A small serine, set in a helix next to a bulky tyrosine, lies at the heart of this site on a cation transporter from Campylobacteraceae. The sequence used here may be just one domain of the protein, and the binder is a nanobody. All the structures and binding effects below are predicted by computer, and none has been measured in a lab.

Target: MEITTKDVLRVISYCSLIHHINGRLRVRVSPSIKKELNGFSKAEIESYGHEIKSAIENFSGIKNVKVNKKVASVTIEYDSEILPKSFWDDLLNGKNADEAVVKFNQLIKESA

Starting nanobody: EVQLVESGGGLVQAGGSLRLSCVASGITDDLFIMAWYRQPPGNERDWVATIKISGTNYADSVKGRFTVSRDNAKNTLYLQMNSLEPEDTATYYCWDALNQIWGQGTLVTVSS

Structure prediction before any mutation:
């Protein structure tokens, strides 16, 4: 599987920052993201979500990913020497997205 | 492709207000993240504000004075600038994250 810039930016566009310190990022996912799921079966949604979580967990430099569905938040603990704080801050604003996607795809391949 | 054209710049007295527009043309259904930047004379381009599906985010220097909004029916991004100060003098640029394209800019001059 290869992640595209369009896919990343679409997902990021639903995210808002809760808290970000060096090595730990927490974002809230807007409930409006559910409209992206129209036209998918329950099985497809579960499979797609599994692939996304697995892709993130396979990144070199990701230490932990925690999803709290009750409050619609995601917490990512990361190695700031591999993925600096500025990398995440840029991504949340859509900056340098092409470079970030190249990096994500490289890290996924190196972890396989 | 996508093209961005800014307008609404001009000369304004300190304390005044101005509204900038950025009209997007072409394939515009993937403009998930857009932003305003500004380049003061002789300086680097500085981030001003970002708009996403989840909401808006502002540089500290403009919080409370500037507001970004979007009219999807007109494919237009707006920047409402209030309480303008001479240090707000700059060429203002609209930016699209997916295509990483800039408009040609619109000059705002704030006189004391």

Residues are numbered sequentially along each chain, with no antibody numbering scheme. At the start, the binder's CDR2 loop hydrogen bonds to the backbone of that serine, target Ser13, while CDR1 and CDR3 meet target Lys6, Leu9 and Arg10 along the same helix. Each candidate is built on the best design so far, called the parent.

## Candidate 1: CDR1 and CDR2

With F32E+I33F+K52F, computed binding goes up. Binder Glu32 forms a salt bridge with target Arg10, where phenylalanine only packed, though it also sits near the like-charged target Glu36. Binder Phe33 extends beyond target Ser13 to Leu9 and Ala97. Binder Phe52 trades lysine's backbone hydrogen bonds for packing against the target's Leu92, Asn93 and Gly94. The credit can't be divided here, and all three edits go into the new parent.

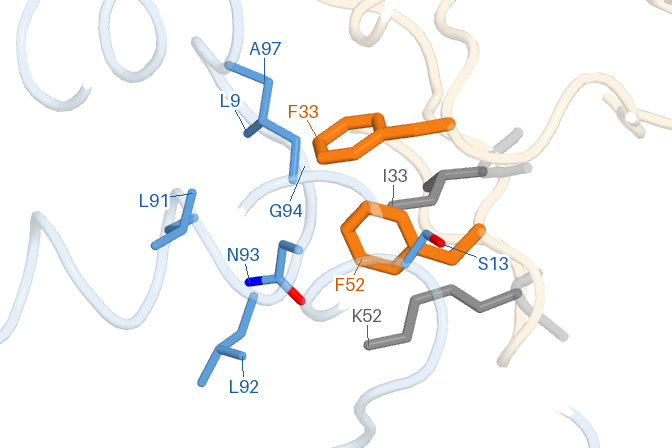
K52F and I33F, with old side chains in gray, new ones in orange, and target residues including Leu9, Ser13 and Leu92 in blue. In every panel, a dashed line is a polar contact in that particular model; the text counts only contacts that most of the models share.

## Candidate 2: CDR1 and CDR3

F33Y+A97L+N99E comes out far behind in the prediction. The binder gains packing from Leu97 to target Leu9 and a salt bridge from Glu99 to target Lys6. However, its Tyr33 leaves target Leu9 and Ala97 for Arg10, and its Trp95 also loses target Ala97. Disturbed nonpolar packing may outweigh the gains, so the parent stays.

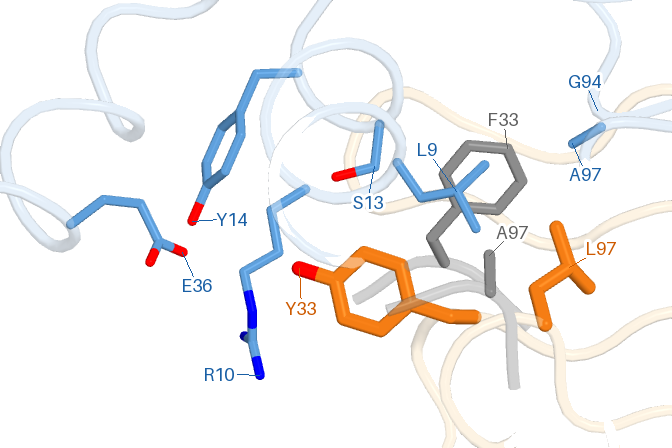
F33Y and A97L near target Leu9, Arg10, Ser13 and Ala97.

## Candidate 3: Position 54

S54V leaves predicted binding essentially unchanged. The binder's CDR2 serine donated hydrogen bonds to the backbone of target Ser13 and Cys15. Valine can't, but it keeps the main-chain bond to Ser13 and the packing on Tyr14. The hydroxyl seems dispensable, though the edit isn't adopted here.

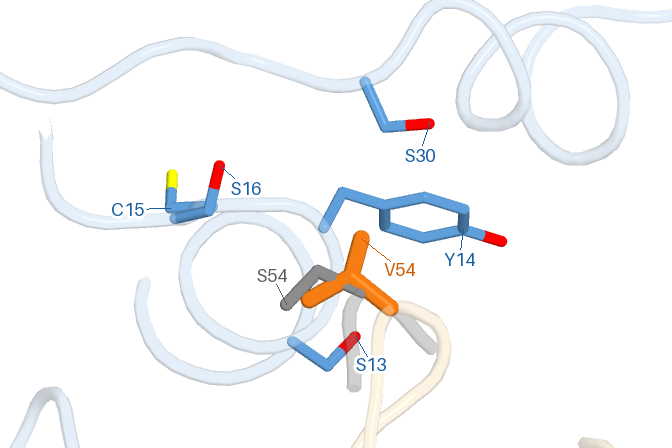
S54V beside target Ser13, Tyr14 and Cys15.

## Candidate 4: Positions 29, 33 and 52

Predicted binding is reduced by D29N+F33I+F52Y. Neutral binder Asn29 loses the salt bridge to target Arg10, and binder Ile33 falls short of target Ala97. Binder Tyr52 adds a hydrogen bond to the backbone of target Leu91 but lets go of Asn93. Any of these could contribute, and none is kept.

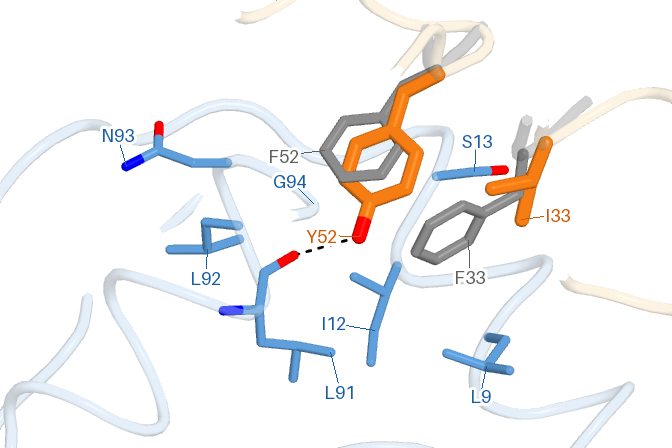
F52Y and F33I among target Leu9, Ser13, Leu91 and Leu92.

## Candidate 5: Positions 50 and 52

T50L+F52S is predicted to be strongly deleterious, and the complex can no longer be modelled with confidence. In the parent, binder Thr50 hydrogen bonds to the backbone of target Gly94, and binder Phe52 lies against the same loop. Removing both the hydroxyl and the ring plausibly costs CDR2 its grip there.

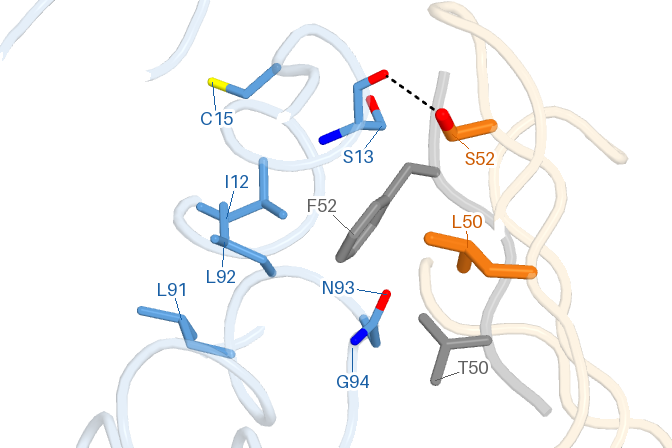
F52S and T50L by target Ser13, Leu92, Asn93 and Gly94.

## Candidate 6: Position 33

F33V sends computed binding down. The binder's phenylalanine spanned target Leu9, Ser13 and Ala97, whereas valine only grazes the first two. Binder Asp30 picks up salt bridges to target Lys6 and Arg10 as binder Asp29 loses its own, but that apparently doesn't replace the packing.

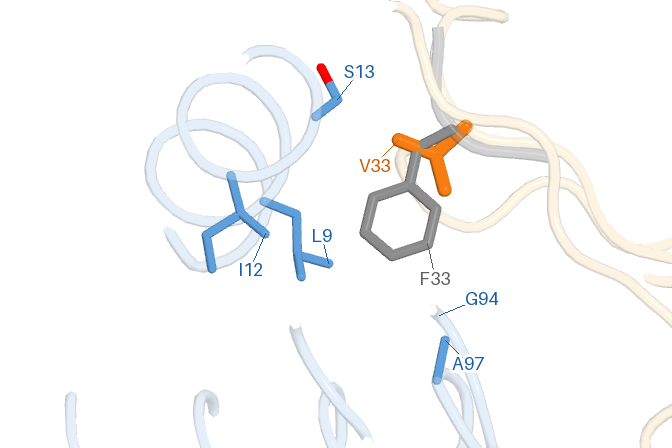
F33V facing target Leu9, Ser13 and Ala97.

## Candidate 7: Leucine at 33

F33L is predicted to be very harmful. Binder Leu33 holds on to target Leu9 but loses Ser13 and Ala97. Being hydrophobic seems insufficient without the reach and flat face of a ring. The contacts don't explain why leucine fares worse than the smaller valine.

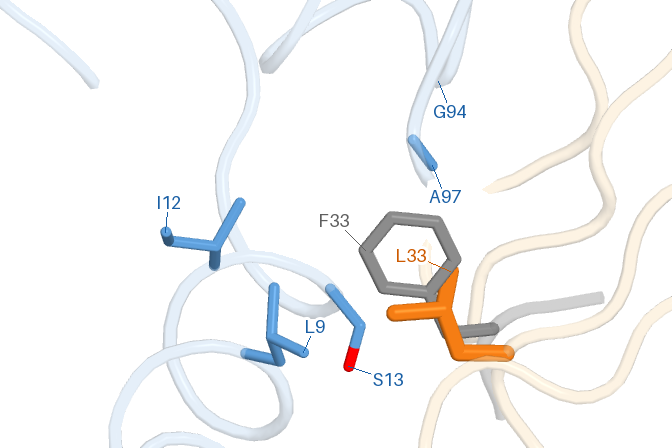
F33L with target Leu9, Ile12, Ser13 and Ala97.

## Candidate 8: Threonine at 54

The prediction for S54T is neutral. Binder Thr54 retains the packing on target Tyr14 and Cys15, the main-chain bond to Ser13 and a hydrogen bond to the Cys15 backbone. Like valine, it suggests that there is room for a small branched side chain. The parent keeps its serine.

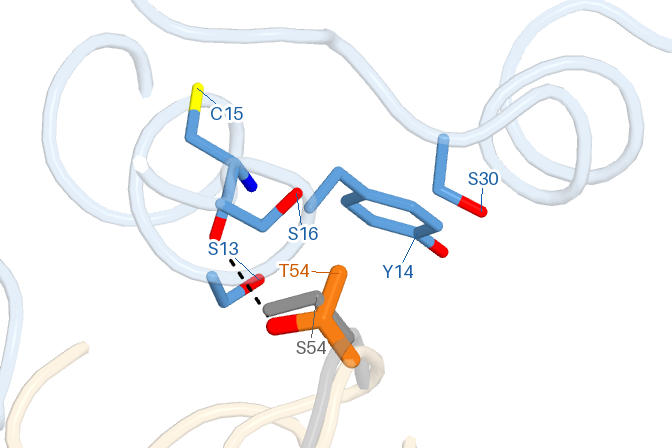
S54T next to target Ser13, Tyr14 and Cys15.

## Candidate 9: Position 52

With F52A, computed binding drops steeply. Binder Ala52 still touches target Ser13 but can't reach Leu92, Asn93 or Gly94, and binder Phe33 slips off target Ala97. This lone edit suggests that the ring both covers the target surface and helps seat the other phenylalanine.

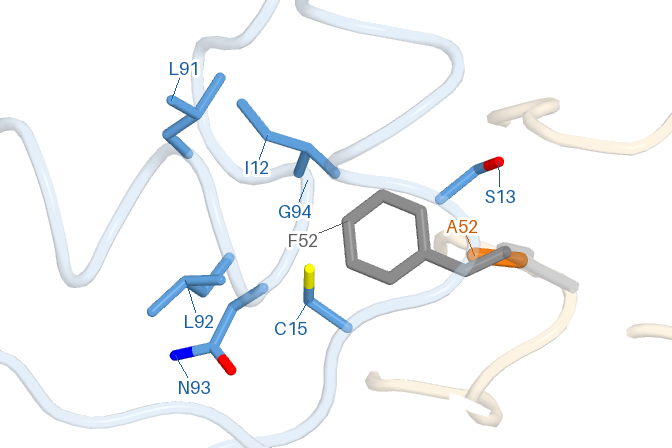
F52A opposite target Ser13, Leu92, Asn93 and Gly94.

## Candidate 10: Positions 33 and 54

F33L+S54G greatly reduces predicted binding and yields no reliable model of the complex. Glycine removes the side chain that lay against target Tyr14 and Cys15 and may loosen CDR2. Since F33L was already very costly alone, glycine's share is unknown.

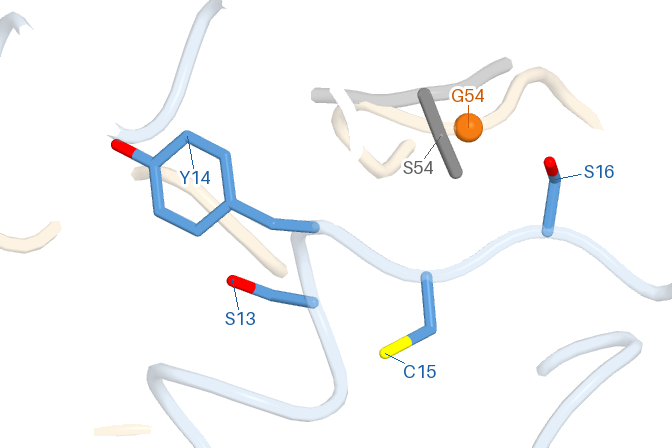
S54G alongside target Ser13, Tyr14 and Cys15.

## Candidate 11: Positions 30 and 98

D30L+L98Q comes out behind the parent in the prediction. Binder position 30 makes no lasting contact before or after. Binder Leu98 packed along target Lys6, Leu9 and Arg10, while glutamine meets only Lys6, adding a hydrogen bond there. The nanobody shifts, and its Phe33 leaves target Ser13. Lost nonpolar packing is a likely cause, though the edits aren't tested separately.

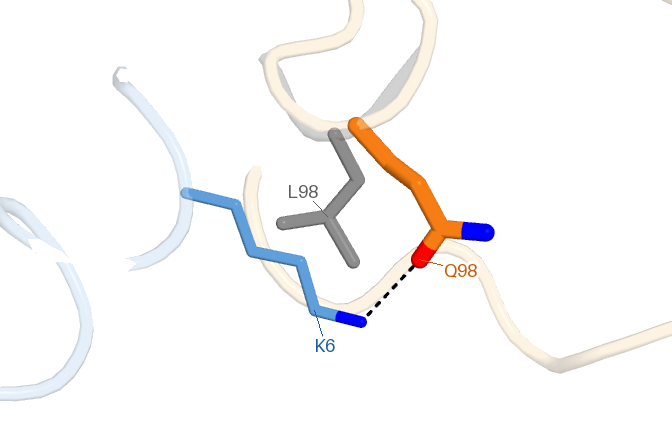
L98Q near target Lys6, with the old binder laid onto the new pose.

## Candidate 12: Position 53

I53Q is predicted to be harmless, with no real gain. Like isoleucine, binder Gln53 bonds through its backbone to target Ser13 and rests on Tyr14. It also packs against Ser13 and hydrogen bonds to target Lys35, a bond that may be worth little in competition with water. The parent is retained.

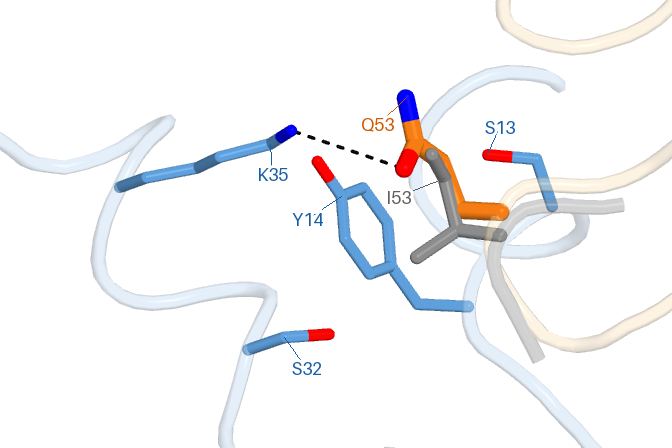
I53Q with target Ser13, Tyr14 and Lys35.

## Candidate 13: Threonine at 33

Computed binding falls sharply with F33T. Binder Thr33 just brushes target Ser13 and misses Leu9 and Ala97. The salt bridges rearrange much as they did with valine, which is similar in shape, so polarity in a nonpolar spot may add to the cost of losing the ring.

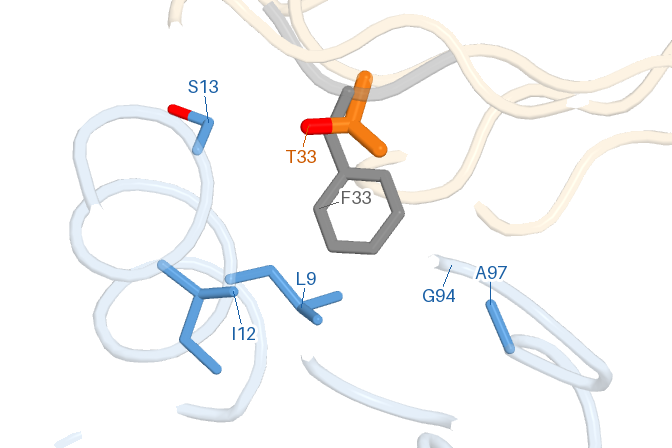
F33T across from target Leu9, Ser13 and Ala97.

## Candidate 14: CDR2 and CDR3

For I53K+W95L, the predicted effect is severely deleterious. Binder Lys53 preserves the contacts with target Ser13 and Tyr14. Binder Trp95 covered target Ala97, Asp98 and Val101, but leucine touches only Gly94, and the nanobody settles into a different position. The missing indole is the more obvious suspect, although a positive charge near target Lys35 could hurt too.

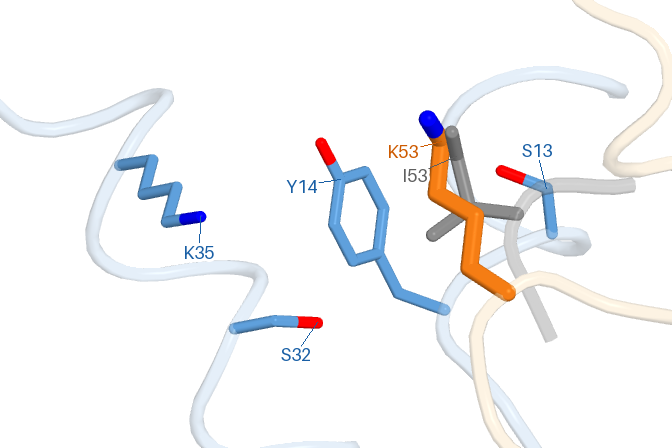
I53K near target Ser13, Tyr14 and Lys35.

## Candidate 15: Positions 53 and 54

I53V+S54V improves predicted binding. Both binder valines keep their main-chain bonds to target Ser13 and pack on Tyr14. Val53 adds packing on Ser13, while Val54 gives up target Cys15. New hydrogen bonds link binder Glu32, Tyr37 and Gln100 to target Tyr14, Asp98 and Asn105, respectively.

S54V alone was neutral, so the gain seems to need I53V, either by itself or in combination. The compact pair may let the whole nanobody sit more snugly. This becomes the parent.

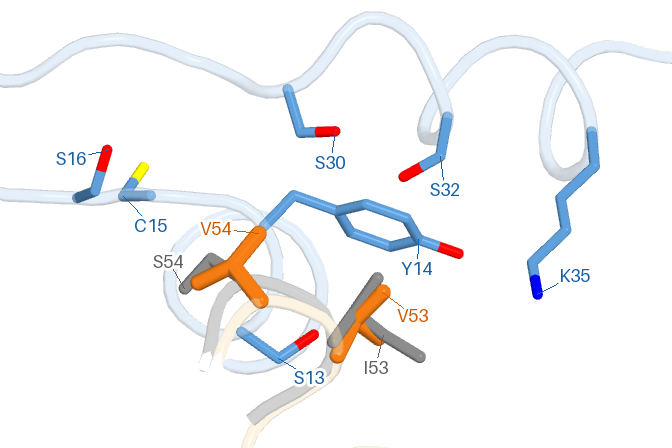
S54V and I53V against target Ser13, Tyr14 and Cys15.

## Candidate 16: Position 57

N57F comes out ahead in the prediction. The binder's CDR2 asparagine touched target Asn93 and hydrogen bonded to its backbone. Phenylalanine drops the bond and keeps the packing, while binder Phe52 moves from target Asn93 to Ile12. A broad ring may cover this loop more profitably than a small amide. The edit is carried forward.

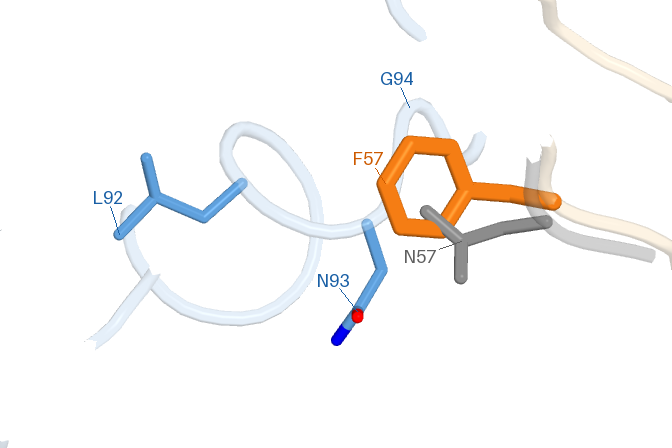
N57F beside target Leu92, Asn93 and Gly94.

## Candidate 17: Positions 29, 95 and 100

D29E+W95V+Q100H takes computed binding far down, leaving the nanobody's placement uncertain. In the parent, binder Asp29 pairs with target Arg10, binder Trp95 covers target Ala97, Asp98 and Val101, and binder Gln100 hydrogen bonds to target Asn105. Shrinking the tryptophan again accompanies a large loss, but it is never tested alone.

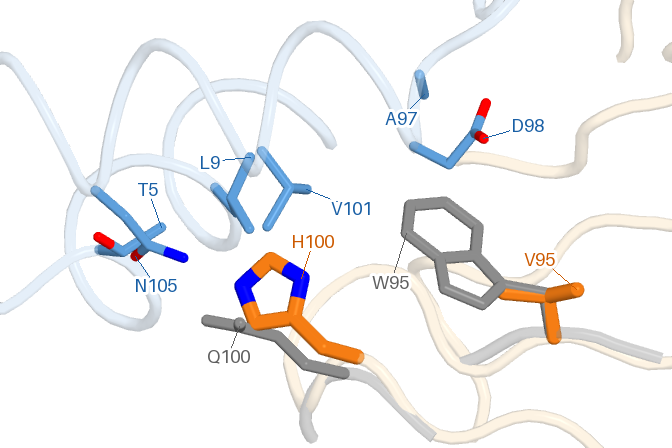
Q100H and W95V near target Ala97, Asp98, Val101 and Asn105, with the variant laid onto the parent's pose.

## What this target wants

The best design is candidate 16, which carries F32E+I33F+K52F+I53V+S54V+N57F. It has a confidently modelled interface and is predicted to bind far better than the starting nanobody.

Final nanobody: EVQLVESGGGLVQAGGSLRLSCVASGITDDLEFMAWYRQPPGNERDWVATIFVVGTFYADSVKGRFTVSRDNAKNTLYLQMNSLEPEDTATYYCWDALNQIWGQGTLVTVSS

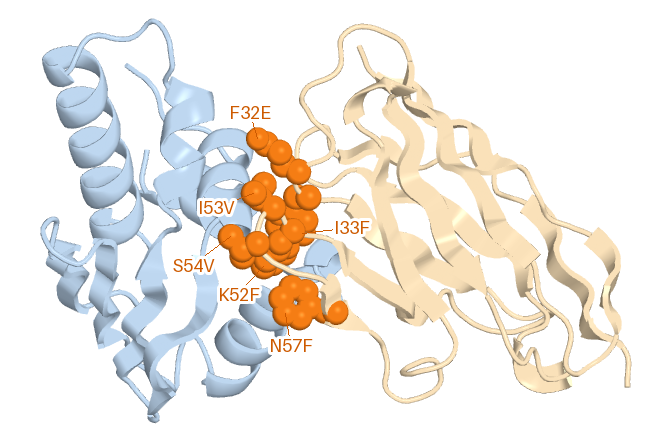
The final complex, with the target in pale blue, the binder in pale orange and side chains that differ from the start as orange spheres.

The predictions favor aromatic rings at the center of the interface. Binder Phe33 spans target Leu9, Ser13 and Ala97, and binder Phe52 covers target Ile12, Ser13, Leu92 and Gly94. Single edits give direct support for both, and for binder Phe57 against target Asn93. Binder Trp95 on the helix bearing target Val101, and Leu98 along target Leu9, also look worth keeping, though that evidence comes from combined edits.

Binder positions 53 and 54 hold target Ser13 through their backbones and tolerate some variety, with paired valines faring best. Around the edge, the favored design offers Asp29 and Glu32 to target Arg10, and its framework residues Tyr37 and Trp47 meet the target stretch from Gly94 to Asp98.

Above all, the predictions argue against shrinking the rings at binder positions 33 and 52. They also caution against trading nonpolar packing for an extra hydrogen bond or salt bridge, since several candidates gain one and still lose computed binding.